Target, a DUF3006 domain-containing protein from Chitinophaga: MEQFTLDFDLDGKGYIVVVTPQTMPDGTIYNARLEDLDIRFLPAEDGSLLPVSTTGADPRLLNAIATRILERVNAKNRGKDMGSIP

Starting binder, a nanobody (VHH): QVQLVESGGGLVQAGGSLRLSCAASGFTVRTHSMGWYRQAPGKEREFVAAIKGGTGTTYYADSVKGRFTISRDNAKNTVYLQMNSLKPEDTAVYYCAVIPLLTSGSSNYDPYWGQGTQVTVSS

Predicted complex (target, then binder):
Amino acid sequence: MEQFTLDFDLDGKGYIVVVTPQTMPDGTIYNARLEDLDIRFLPAEDGSLLPVSTTGADPRLLNAIATRILERVNAKNRGKDMGSIP
Amino acid sequence: QVQLVESGGGLVQAGGSLRLSCAASGFTVRTHSMGWYRQAPGKEREFVAAIKGGTGTTYYADSVKGRFTISRDNAKNTVYLQMNSLKPEDTAVYYCAVIPLLTSGSSNYDPYWGQGTQVTVSS
Repeated sequence: MEQFTLDFDLDGKGYIVVVTPQTMPDGTIYNARLEDLDIRFLPAEDGSLLPVSTTGADPRLLNAIATRILERVNAKNRGKDMGSIP
Repeated sequence: QVQLVESGGGLVQAGGSLRLSCAASGFTVRTHSMGWYRQAPGKEREFVAAIKGGTGTTYYADSVKGRFTISRDNAKNTVYLQMNSLKPEDTAVYYCAVIPLLTSGSSNYDPYWGQGTQVTVSS
């Protein structure tokens, strides 16, 4: 899957986050780069994303990133052609 | 109407430098986040650098940090990518992009892409 970029503001501060999807047998992992932080988001069984390796990161920021990853992924799936059906 | 016109690509020897330009029209670069991406043959497009709308905070992929510099000239409505210490691995088509600001209820998550400019770095 292609890298994508999230541009958003939170509490008056701007963020640009580069997300690298990594397809695994049991789901897609999203590796987020925020300045000098690397944050891995793992898929949970309820459809949410669980951040790991987040020492010092603001929980509100982690949630904002996870939410926007899911919104981006869901929006792409909604607008995506479901493929040809014979 | 939004237009992005990239220029400045070409052939350069390893260790050399190039400066890419992205002339924008139909919007103001000062208030929009702008980015450079690249796509090498047989690979997916990857992030290179971005400059945040308003603040001008810059962001870089690890592979280019310290070698590439993104900047903007608000008076010329133009974004630049200064590429120094070029390596053969930097060979790609380089795309300028407008990165959409994500707000509550955003429906457009994809950048608006320019047509790209080829950079070829020979060993």

The site spans the target's N-terminal residues, strands carrying T5, D7, D9 and I16, and a helix carrying R68, E71, R72 and A75. The binder meets it with its framework and all three CDR loops. Numbering runs sequentially along each chain, without an antibody scheme. All structures and effects on binding come from a prediction model, not from measurement.

Mutations are always in the binder. Each design is built on and compared with the current lead, initially the starting binder.

## Design 1

What follows from S to A at position 33, P to L at 100, Y to Q at 109 and D to E at 110?

Result: The design is far less likely to bind, by the model, which finds no reliable pose. Binder S33 had hydrogen-bonded to target D7, and binder Y109 had lain against the target helix. Losing either could matter.

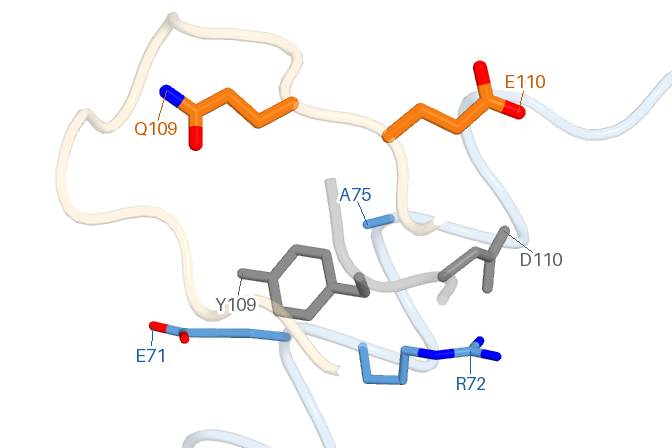
Y to Q at 109 and D to E at 110 by target E71, R72 and A75, overlaid on the earlier pose (old side chains gray, new orange, target blue). In every panel, a dashed line is a polar contact in that particular model; the text goes by what most predictions agree on, which may be fewer bonds.

## Design 2

How do L to Y at position 101 and P to D at 111, both in CDR3, fare?

Result: They are expected to reduce affinity. The tyrosine keeps leucine's packing on target D7 and F8 and adds hydrogen bonding to D9, while the aspartate only grazes target D81. However, the binder shifts and its D110 loses a salt bridge to target R72, possibly outweighing the gain.

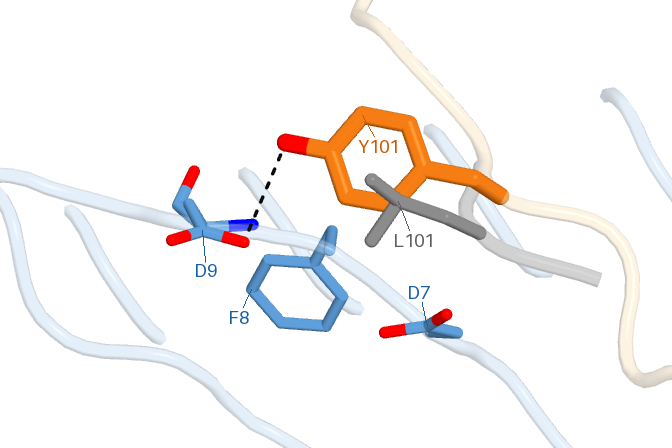
L to Y at 101 beside target D7, F8 and D9.

## Design 3

What about Y to F at position 59, I to N at 99, and L to I at both 101 and 102?

Result: Binding is predicted to be much weaker, with no dependable pose. The original residues all packed against the target, at I16, T5, F8 and L6 respectively, so even conservative swaps may together spoil the fit.

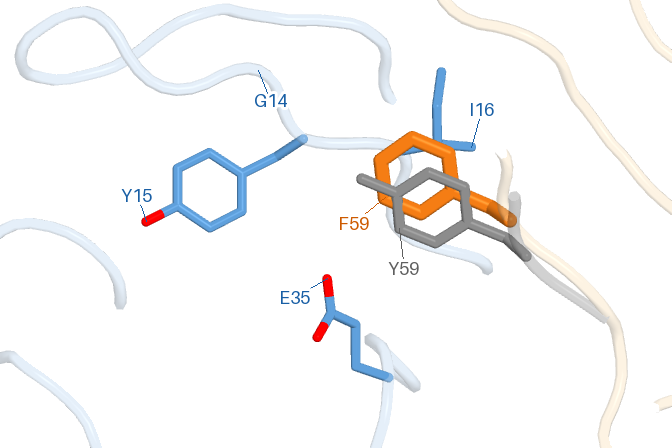
Y to F at 59 near target I16 and E35.

## Design 4

What happens with A to R at position 50, L to V at 101 and D to N at 110?

Result: The combination is predicted to be very harmful, and the model cannot place the binder confidently. Arginine may crowd target I16, where alanine fitted, and neutral asparagine cannot keep the salt bridge to target R72.

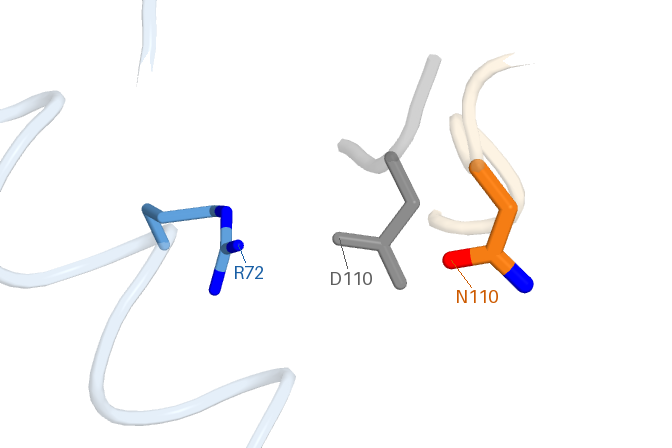
D to N at 110 by target R72, overlaid on the earlier pose.

## Design 5

Do L to N at position 102 and S to G at 104 change anything?

Result: The pair is predicted to be harmless but no better, so the lead stays. Like leucine, asparagine packs on target L6 and R68 and pairs its backbone with D7, suggesting that this position need not be hydrophobic. The glycine scarcely reaches the target.

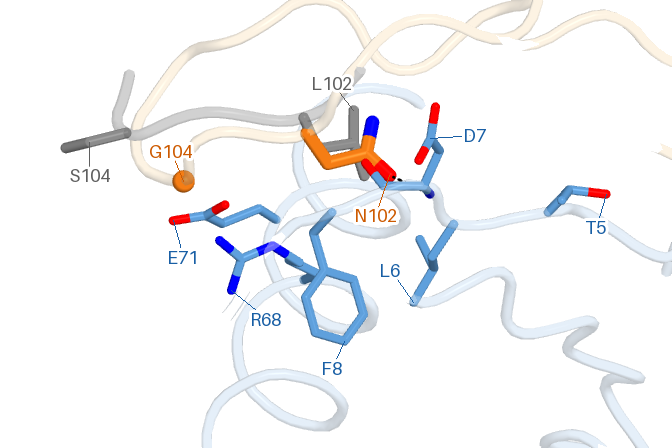
L to N at 102 and S to G at 104 near target L6, D7 and R68.

## Design 6

What comes of T to R at position 57 with L to Y at 101?

Result: This design is predicted to bind more tightly and becomes the current lead. In CDR2, threonine made no lasting contact, whereas the long, positive arginine forms a salt bridge with target E35. The tyrosine again hydrogen-bonds to target D9. Since it also appeared in Design 2, its benefit may depend on the accompanying mutation.

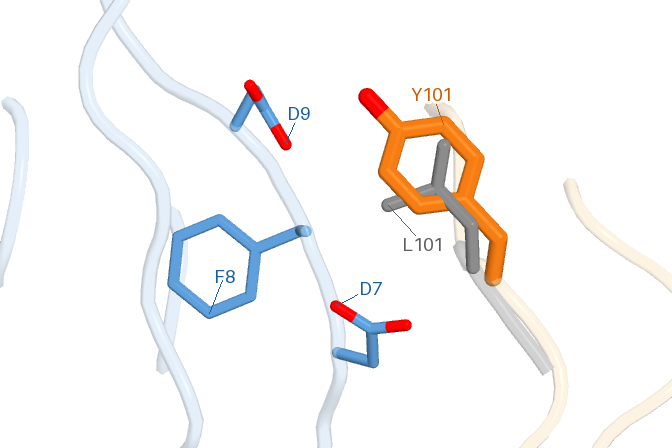
L to Y at 101 against target D7, F8 and D9.

## Design 7

How does the binder respond to S to Y at position 107, D to Y at 110 and P to D at 111?

Result: The modelled interface improves, and all three are carried forward. In the previous lead, binder D110 sat near the like-charged target D81. Tyrosine instead packs on I85 and P86 of the target's C-terminal tail, and binder F27 and H32 also meet I85. This nonpolar cluster plausibly explains the gain, since the new Y107 only brushes the target and D111 has no stable contact.

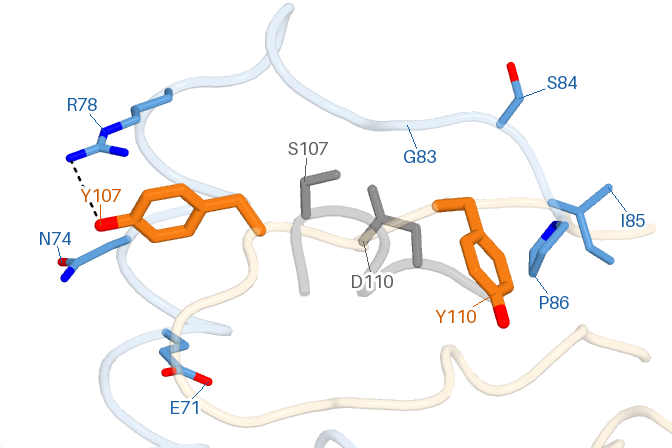
D to Y at 110 and S to Y at 107 near target E71, R78, I85 and P86.

## Design 8

What is the effect of T to A at position 58, L to N at 102, T to S at 103 and S to G at 104?

Result: They are expected to enhance affinity, giving a new current lead. Asparagine keeps the backbone bonds to target D7 and R68, and adds a hydrogen bond to E71 that leucine's side chain could not make. The serine's backbone bonds to target R68, and binder Y107 settles onto target E71. Positions 58 and 104 make little or no contact. Smaller residues may help the loop fit, but no mutation is isolated.

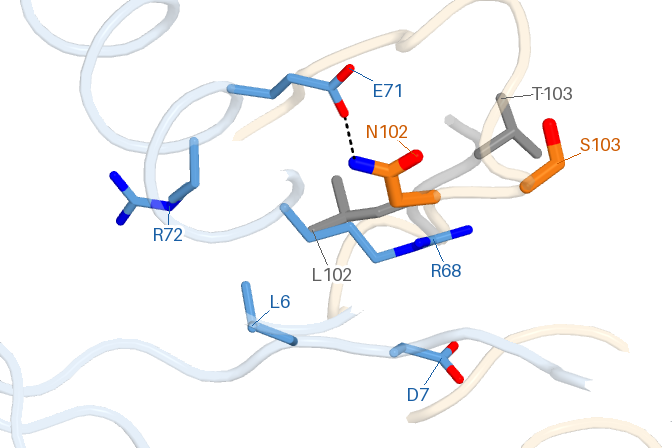
L to N at 102 and T to S at 103 near target D7, R68 and E71.

## Design 9

What about R to T at position 57, Y to K at 101, N to Y at 102 and Y to D at 110?

Result: The design is predicted to bind more weakly. Lysine forms a salt bridge with target D9 but gives up packing on F8. Also gone are the salt bridge to target E35, the hydrogen bond to E71 and position 110's packing on I85 and P86.

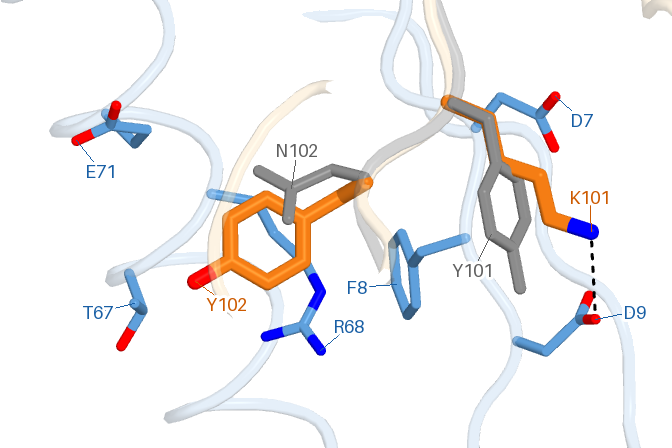
N to Y at 102 and Y to K at 101 near target D9, R68 and E71.

## Design 10

How do Y to L at position 59, S to Y at 103 and Y to A at 112 fare?

Result: The modelled interface deteriorates sharply. Leucine still packs on target I16, but position 103 loses its bond to target R68 and the pose moves. Binder Y112 had packed on target I85; with alanine there, binder V2, F27 and H32 also leave I85, suggesting that the ring supported this cluster.

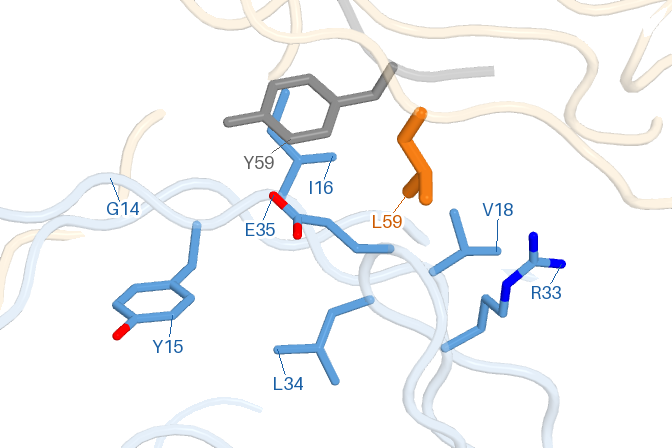
Y to L at 59 near target I16 and L34.

## Design 11

What follows from Y to E at position 59 and I to T at 99?

Result: A large drop in affinity is expected, and no convincing pose emerges. Both mutations put smaller, more polar side chains where the binder packed on target I16 and T5. Glutamate may also be repelled by nearby target E35.

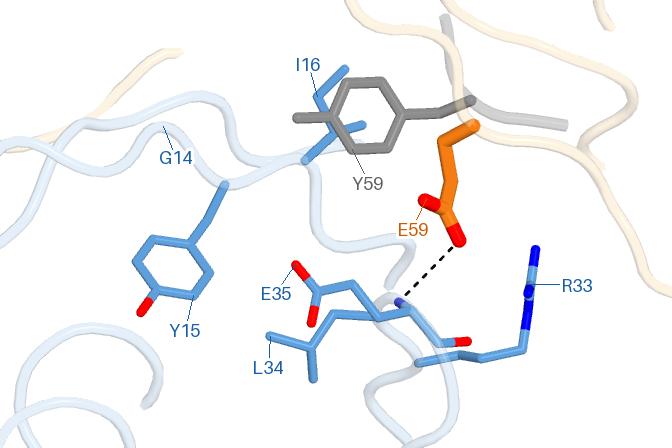
Y to E at 59 near target I16 and E35.

## Design 12

What happens with P to L at position 100, Y to R at 101 and S to T at 103?

Result: Binding is predicted to be far weaker. Arginine bridges to target D9 but lacks tyrosine's packing on D7 and F8, and threonine loses the bond to target R68. Leucine, like proline, only grazes target D7. Binder H32 also releases the target's tail, perhaps because CDR3 changes shape.

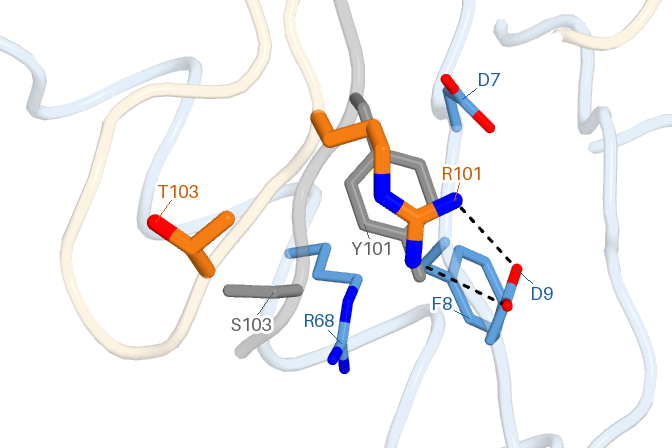
Y to R at 101 and S to T at 103 near target D9 and R68.

## Design 13

What comes of H to I at position 32, K to E at 52, Y to W at 59 and G to Q at 104?

Result: The design is much less likely to bind, by the model, and has no trustworthy pose. Binder K52 formed salt bridges with target D7 and D9, which would repel glutamate. That is a plausible cause, though the changes opposite the target's tail and I16 may contribute.

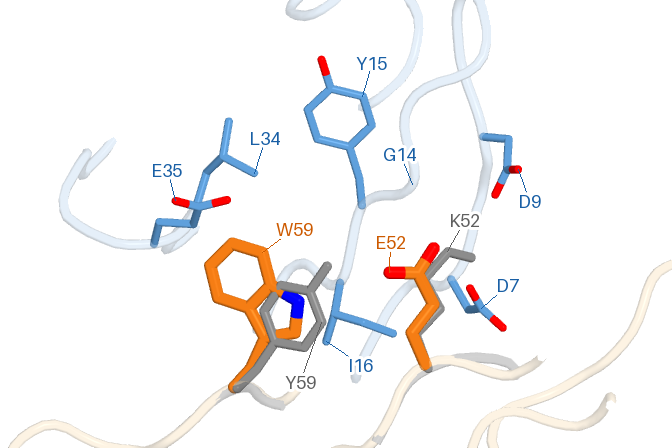
K to E at 52 and Y to W at 59 by target D7, D9 and I16, overlaid on the earlier pose.

## Design 14

What about N to K at position 102, Y to N at 107, Y to Q at 109 and Y to V at 110?

Result: The set is predicted to be severely harmful. Lysine keeps the backbone bonds but loses the hydrogen bond to target E71. The tyrosines had covered the target's helix and tail, and none of their replacements holds a contact, suggesting that broad rings suit these surfaces.

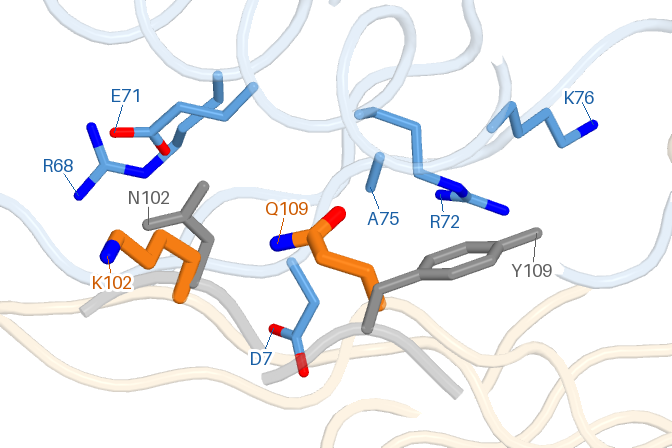
N to K at 102 and Y to Q at 109 near target R68, E71, R72 and A75.

## Design 15

How do S to G at position 33, Y to R at 110, D to E at 111 and Y to L at 112 fare?

Result: They are expected to reduce affinity. Glutamate gains a salt bridge to target R72, and leucine still packs on target I85. These apparently cannot offset glycine's loss of the hydrogen bond to target D7 and arginine's move from target I85 and P86 to S84.

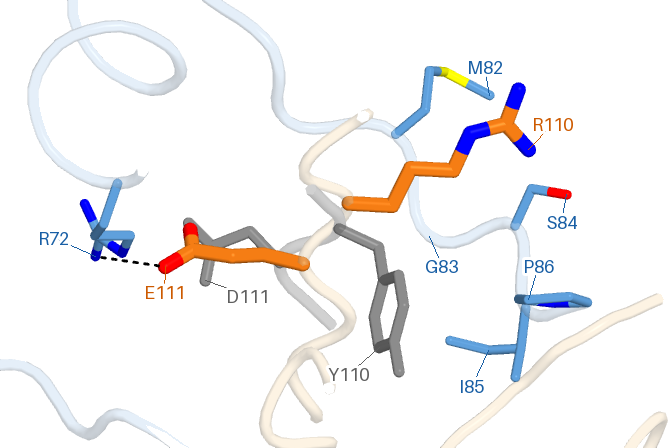
Y to R at 110 and D to E at 111 near target R72, S84 and I85.

## Design 16

What is the effect of S to F at position 33, Y to E at 59, D to N at 111 and Y to K at 112?

Result: Much weaker binding is predicted, without a credible pose. Phenylalanine lacks serine's hydroxyl for target D7, and charged residues replace the rings that packed on target I16 and I85. Any of these could be responsible.

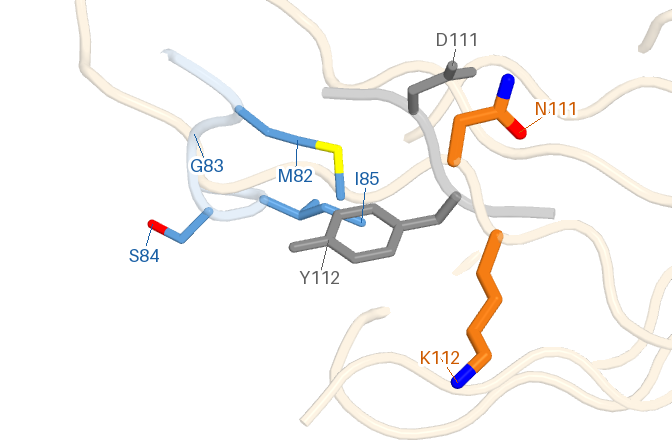
Y to K at 112 and D to N at 111 near target M82 to I85, overlaid on the earlier pose.

## What the target wants

Design 8 is the best overall, with a confidently modelled interface and much tighter predicted binding than the start: QVQLVESGGGLVQAGGSLRLSCAASGFTVRTHSMGWYRQAPGKEREFVAAIKGGTGRAYYADSVKGRFTISRDNAKNTVYLQMNSLKPEDTAVYYCAVIPYNSGGSYNYYDYWGQGTQVTVSS

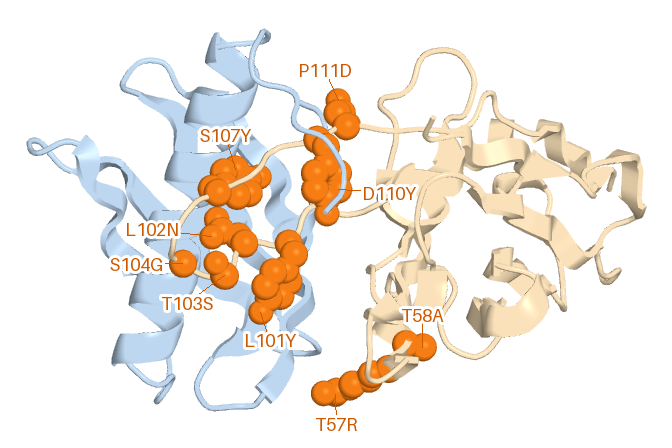
The final complex, with target pale blue, binder pale orange and side chains that differ from the start as orange spheres.

Mutations always came in groups, so preferences at single positions are inferences. Along the target's strands, the predictions favor serine at binder position 33 to hydrogen-bond with D7, lysine at 52 for D7 and D9, and arginine at 57 for the loop residue E35. For packing, they favor binder Y59 on target I16, binder I99 on target T5 and binder Y101 across target D7 to D9. The unchanged framework holds the target's N-terminal residues.

At the target's helix, the predictions favor compact residues at binder positions 102 to 104, with asparagine at 102 reaching target E71, and tyrosines at 107 and 109. The target's I85 and P86 suit a largely aromatic cluster of binder F27, H32, Y110 and Y112.

The predictions disfavor acidic residues at binder positions 52 and 59, removing the hydroxyl at 33, stripping rings from CDR3, and trading aromatic packing for a new salt bridge.